The target is a nuclear transport factor 2 family protein from Aureivirga.

Target sequence: MKEMNKAEEEVWKLEEKYWEVLTNLDLDSYLKLWDEELVAWPSWSENIRTKNEIGGSINFVKQGEFLEFSYTLKPYSVKQYDCVVISIYVVKYIFKNTVTNQIESSKSTRILHTWKKDNGAWKIIGGMNTDPV

Starting minibinder sequence: MSSSKNKKIKEYTLSTPGGRVRVRVEVSDDDDPAEIFEALKAAVGDNEELKLQAVIVVLEKLRLQ

Modelled complex:
């Protein structure tokens, strides 16, 4: 996927924003990227999740403030099908302890997101990821 | 909250330099990150290394979707 059309480029920029808002713990912006009727099945869940279930508890994020999250994204496929774009990529991430300067976790996962353009905006309507390794 | 009505036994694997530790906890079906963390924290007790891994497990849930 070396050359992307306009829709594919728009979606890839939204994937970049997705990880940026998660890194900054901006839950309002994060939730706005998901469609109200999304269906997702993340690797850590026994259940398919709805939008209300995707957001994390804000209280919990304070438990991890001493951990610095960093990531890189590698796109494998970003392909448009009419009003839908399917993005498939790898996230490699690190949790680093800012007190000890130790790397506490370094893993990767494959992510599939299905985006749909509705009312002039791209929203994620589906997703799955592999177990991080 | 209704999340406490139907608890299930869930197993989490916490990775340490000494190996993998499997921890069994009671949590609700709603996959509440705060509930999962409190259950893991209670199960690992005063083990600071395992508590750190419990934080990472839940942070991964919040971010990898």
């Amino acid at each position: 996927m070396k050359e992307m059309n306009k829709a594919e480029e728009e979606v890839w920029k939204l994937e970049e924003k997705y990880w940026e808002v998660l890194t900054n713990l901006d839950l309002d912006s994060y939730l706005k990227l998901w469609d109200e009727e999304l269906v997702a099945w993340p690797s850590w869940s026994e259940n398919i999740r709805t939008k209300n279930e995707i957001g994390g508890s804000i209280n919990f994020v304070k438990q991890g403030e001493f951990l610095e999250f960093s990531y890189t994204l590698k796109p494998y496929s970003v392909k448009q099908y009419d009003c839908v774009v399917i993005s498939i990529y790898v996230v490699k991430y690190i949790f680093k302890n800012t007190v000890t300067n130790q790397i506490e976790s370094s893993k990767s996962t494959r992510i599939l997101h299905t985006w749909k353009k509705d009312n002039g905006a791209w929203k994620i309507i589906g997703g799955m990821n592999t177990d991080p390794v | 909250m209704s999340s406490s009505k139907n608890k299930k036994i869930k197993e989490y694997t916490l990775s340490t330099p000494g190996g993998r530790v499997r921890v069994r906890v009671e949590v609700s079906d709603d996959d509440d990150p705060a509930e999962i963390f409190e259950a893991l924290k209670a199960a690992v007790g005063d083990n600071e290394e395992l508590k750190l891994q419990a934080v990472i497990v839940v942070l991964e849930k919040l971010r990898l979707q």

All structures and binding outcomes here are computational predictions, not experimental measurements.

Problem 1. Is V58I predicted to weaken the starting design's hold on the target?

Solution. No, predicted binding is about the same. Position 58, in the binder's second helix, rests against target F60 with either side chain. The extra carbon of isoleucine finds no new partner, and binder I56 loses its contact with target S105. The starting design remains the incumbent, the best design so far.

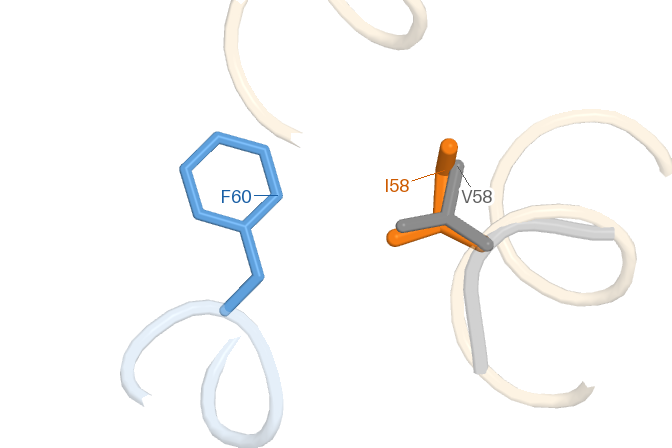
V58I beside target F60, with the old side chain in gray, the new one in orange and the target in blue. Throughout, dashed lines are the polar contacts of just the one model drawn; only those that persist from model to model count as bonds in the text.

Problem 2. If I introduce R63Y, does predicted binding go down?

Solution. No, it goes up. Near the end of the second helix, arginine lies against target F69 and F95. Tyrosine keeps both and adds target L22. An aromatic ring probably suits this hydrophobic patch better than a charged group, enough to outweigh the hydrogen bonds that binder Q65 loses to target Y18 and Y30. R63Y joins the incumbent.

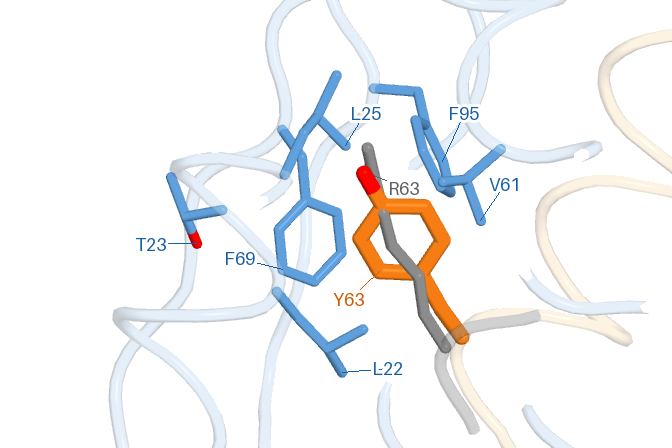
R63Y among target L22, T23, L25, V61, F69 and F95.

Problem 3. With D31R/A34Q, would the incumbent be expected to hold the target more firmly?

Solution. No, about as firmly as before. Binder loop residue D31 touches target W44 and hydrogen-bonds to S45 and the E46 backbone. Arginine instead meets target E53 and bonds to the N52 backbone, near the like-charged R49. In the binder's first helix, residue 34 only grazes the target either way. Gains and losses may cancel, and neither substitution is kept.

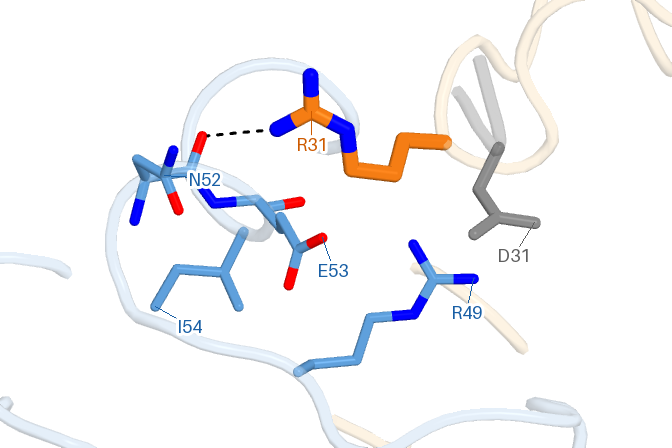
D31R with target R49, N52, E53 and I54, the old binder overlaid on the new pose.

Problem 4. N47D: keep or toss, going by predicted binding?

Solution. Either, since modelled binding hardly moves. This binder loop position has no lasting contact with the target as asparagine or aspartate, so the added charge presumably has little to act on. The incumbent retains N47.

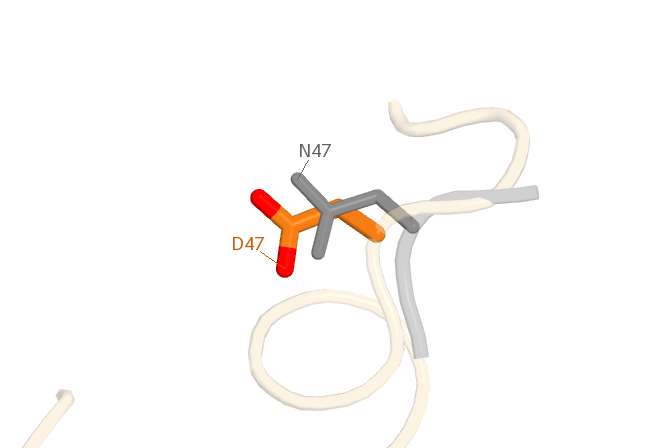
N47D, with no target residue near enough to draw.

Problem 5. Does D29V make this a weaker binder in the predictions?

Solution. No, predicted binding is essentially unchanged. This binder loop residue hydrogen-bonds to target N47 through its own backbone, and valine preserves the bond. That likely explains why such a different side chain is tolerated. D29 stays.

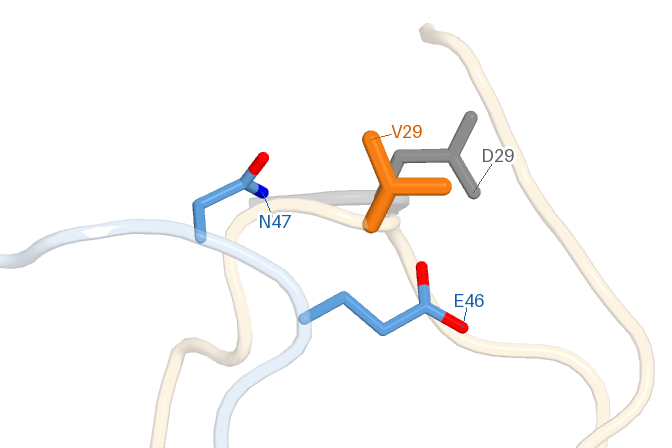
D29V next to target E46 and N47.

Problem 6. So if I introduce V55F, does computed binding drop?

Solution. No, it rises. In the incumbent, this second-helix valine only brushes target Q63, G64 and L67. Phenylalanine settles against them and reaches F60 and F66, apparently filling space that valine leaves open. Binder I56 also gains target L67, and binder Q53 and Q65 gain hydrogen bonds, while binder F37 loses target Q63. V55F is carried forward with R63Y.

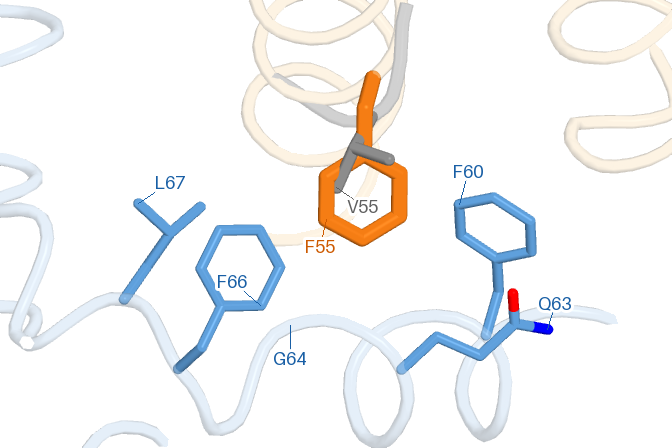
V55F among target F60, Q63, G64, F66 and L67.

Problem 7. Would E38Q give the binder a firmer predicted grip?

Solution. No, about the same grip. Residue 38, in the binder's first helix, makes no stable target contact before or after, so its charge seems to matter little. The substitution is set aside.

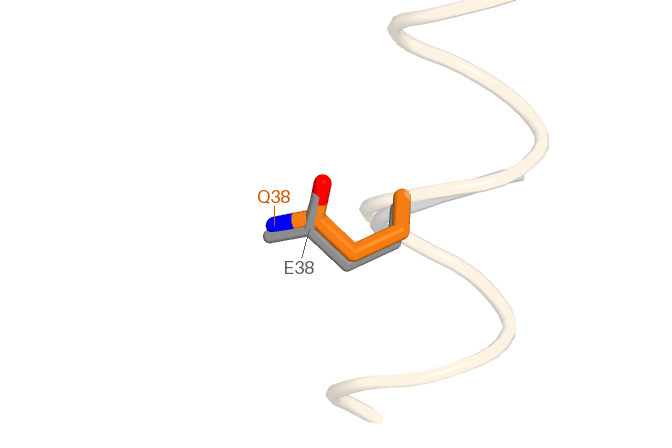
E38Q, with no target residue within drawing distance.

Problem 8. E60R: keep or toss, as far as modelled binding goes?

Solution. Either, as predicted binding is about level. On the second helix, E60 forms a salt bridge with target K107, hydrogen-bonds to Y93 and S105, and touches F95. With arginine the pose shifts: the salt bridge goes to target E104, and the residue's backbone bonds to K107. The new pairing may compensate for the old in this design. The incumbent keeps E60.

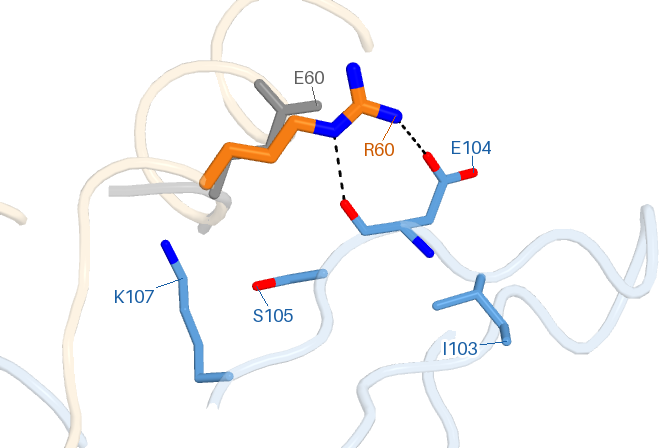
E60R with target I103, E104, S105 and K107, the old binder overlaid on the new pose.

Problem 9. Is L52E predicted to make the binder weaker?

Solution. Yes, weaker. This second-helix leucine lies against target F66 and E104. Glutamate still touches F66 and adds a hydrogen bond to target N97, but it brings a negative charge close to E104. Repulsion and lost hydrophobic surface probably cost more than the bond returns. L52 stays.

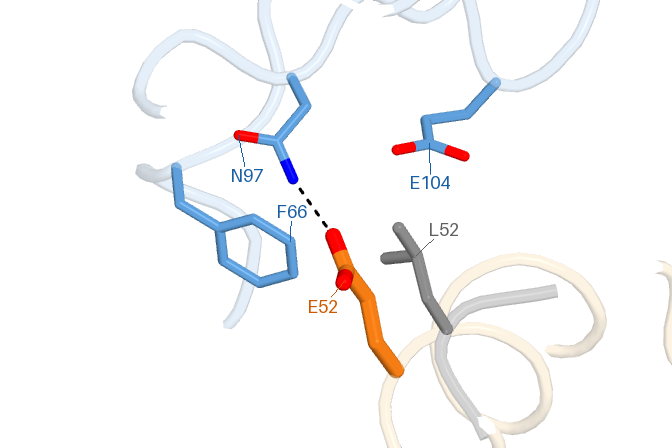
L52E beside target F66, N97 and E104.

Problem 10. If I introduce G18K/D31Q, does predicted binding fall?

Solution. No, it goes up. Binder loop residue 18 has no steady target contact in either form, and Q31 gives up the contacts that D31 makes with target W44 and S45. Binder D29 takes over those partners and bonds to the target's E46 backbone, while binder Q53 and E60 lose some contacts. The loop rearrangement may help, but the contacts do not clearly explain the gain, and neither substitution can be credited alone. Both enter the incumbent.

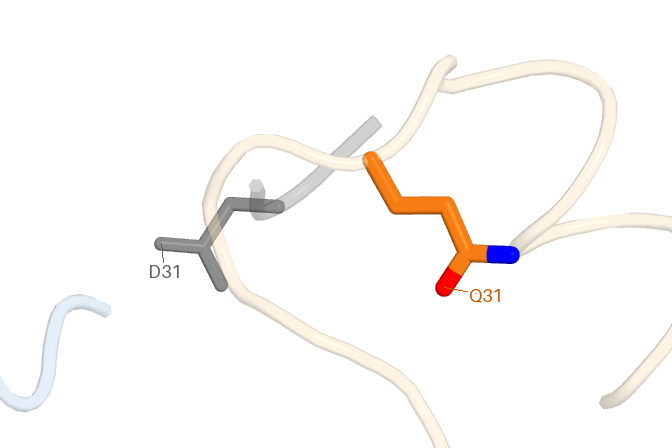
D31Q, with the old binder overlaid on the new pose and no target residue near enough to draw.

Problem 11. Given E60R, would this new incumbent be expected to hold on more firmly?

Solution. No, less firmly. As in round 8, the pose shifts and arginine trades the salt bridge with target K107 for one with E104, abandoning Y93. This time binder D29 also loses its new contacts with target W44, S45 and E46, which may be why a previously tolerated substitution now has a cost. E60 is retained.

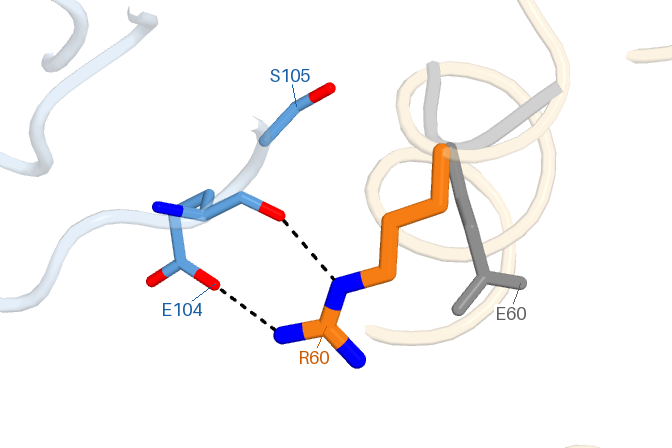
E60R near target E104 and S105, the old binder overlaid on the new pose.

Problem 12. L59K/Q65H: keep or toss, on the predictions?

Solution. Toss, because predicted binding worsens. On the second helix, L59 nestles against target F60, V61 and F95. Lysine keeps only F95 as a packing partner and bonds to the backbone of target V61 and Q63. At the binder's tip, histidine leaves target Y30 for W34, P42, W44 and I54, and bonds to R49. Binder D29 again loses contacts. Placing a charge in a hydrophobic patch is a plausible cause, but the substitutions are not tested separately.

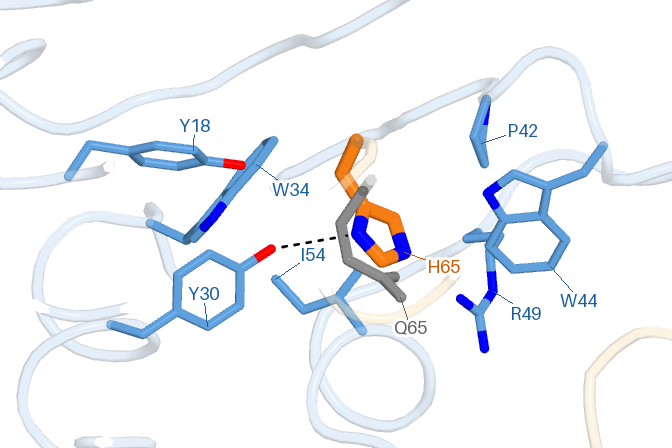
Q65H among target Y18, Y30, W34, P42, W44, R49 and I54.

Problem 13. Does I56T weaken modelled binding?

Solution. Yes, it does. This second-helix isoleucine touches target L67, F95 and E104, whereas the smaller, more polar threonine no longer reaches F95. Binder Q53 and E60 gain hydrogen bonds, but these apparently cannot replace the hydrophobic contact. Binder D29 also slips off target W44. I56 stays.

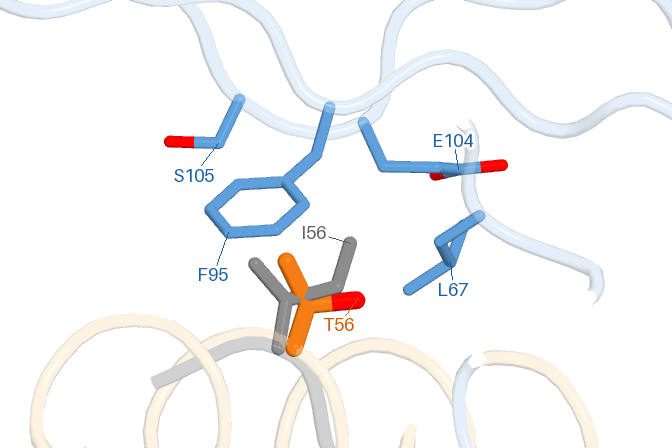
I56T with target L67, F95, E104 and S105.

Problem 14. Would a binder carrying F37Y/E60R be predicted to grip more tightly?

Solution. No, less tightly. In the first helix, either ring at position 37 leans on target F60. R60 touches target F95 and P132, but it loses the hydrogen bond to Y93 and puts a positive charge beside K107, glutamate's salt-bridge partner. Given round 11, E60R is the likelier cause. Neither substitution is adopted.

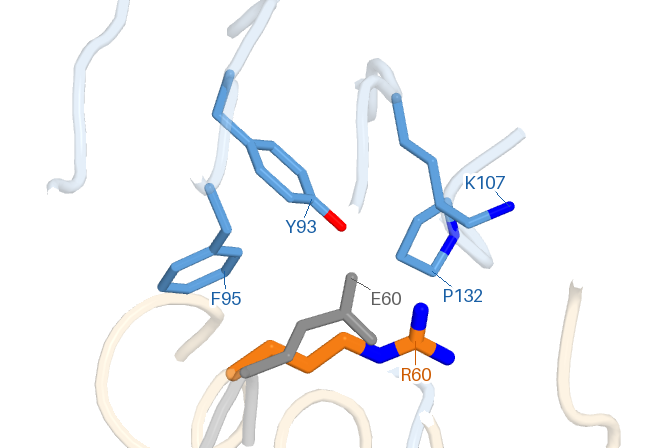
E60R among target Y93, F95, K107 and P132.

Problem 15. So if I introduce A34D/E60R, does predicted binding go down?

Solution. Yes, it drops sharply. R60 loses glutamate's bonds to target Y93 and K107 and merely skims that surface. Binder residue 34 makes only glancing contact as alanine or aspartate. Binder D29 loses its hold on target W44, S45 and E46, although binder Q31 and L64 gain contacts. The drop is larger than with E60R alone, which suggests that A34D adds to it, but the contacts do not show how. The incumbent stands.

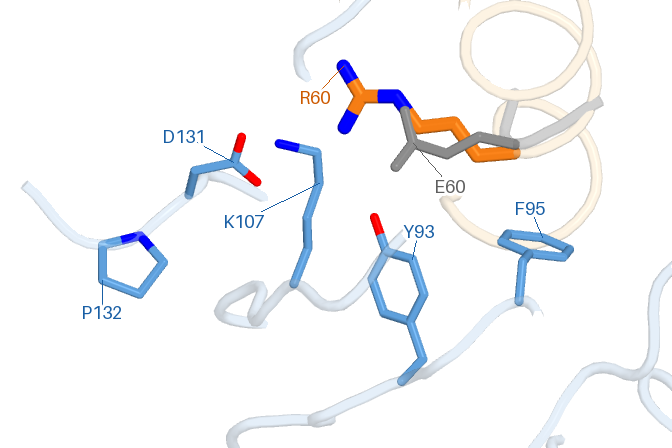
E60R near target Y93, F95, K107, D131 and P132.

Problem 16. F37Y alone: keep or toss, by computed binding?

Solution. Either, since predicted binding is about the same. Tyrosine rests on target F60 just as phenylalanine does, and its hydroxyl gains no partner. This supports the reading that E60R drives the loss in round 14. The incumbent keeps F37.

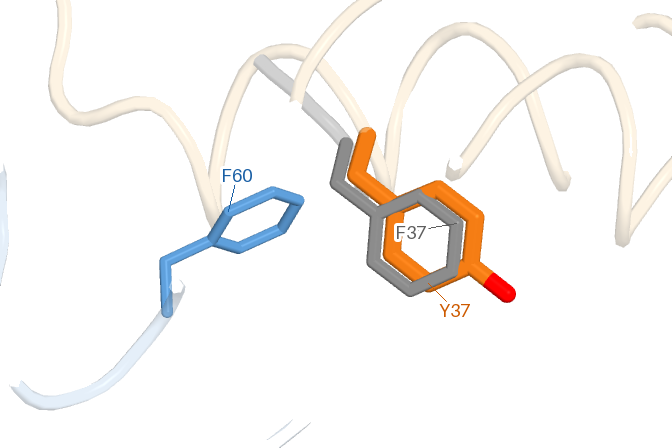
F37Y against target F60.

The best design overall carries G18K/D31Q/V55F/R63Y. It is predicted to bind far better than the starting design, and its interface is modelled with confidence.

Final sequence: MSSSKNKKIKEYTLSTPKGRVRVRVEVSDDQDPAEIFEALKAAVGDNEELKLQAFIVVLEKLYLQ

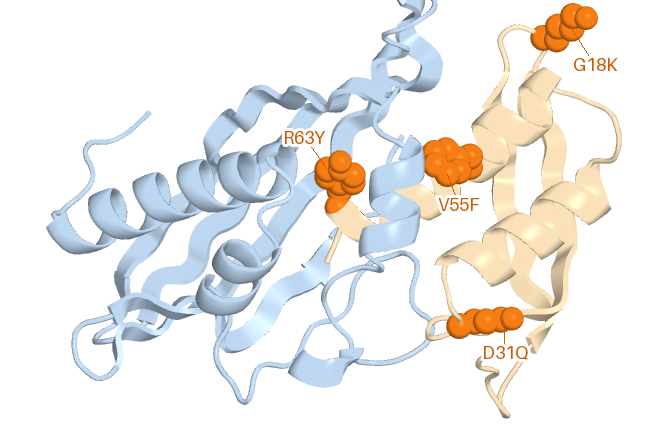
The whole final complex, with the target in pale blue, the binder in pale orange and the side chains that differ from the start as orange spheres.

Against this target, the predictions favor a second helix that presents a broad hydrophobic face. They prefer aromatic side chains at binder positions 55 and 63: phenylalanine against target F60, Q63, G64 and L67, and tyrosine against target L22, F69 and F95. Around these, they favor aliphatic side chains at binder 52, 56 and probably 59. Binder F37 and V58 also cover target F60 and tolerate the close relatives tried, without gain.

Among polar contacts, the predictions favor glutamate at binder 60, paired with target K107 and Y93. They also favor binder K18 and Q31 together, with D29 lying against target W44 and S45, while the backbones of binder K61 and L64 bond to W44. The changes to avoid are a negative charge at binder 52 beside target E104, a small polar residue at 56, arginine at 60 (especially with A34D), and the L59K/Q65H pair.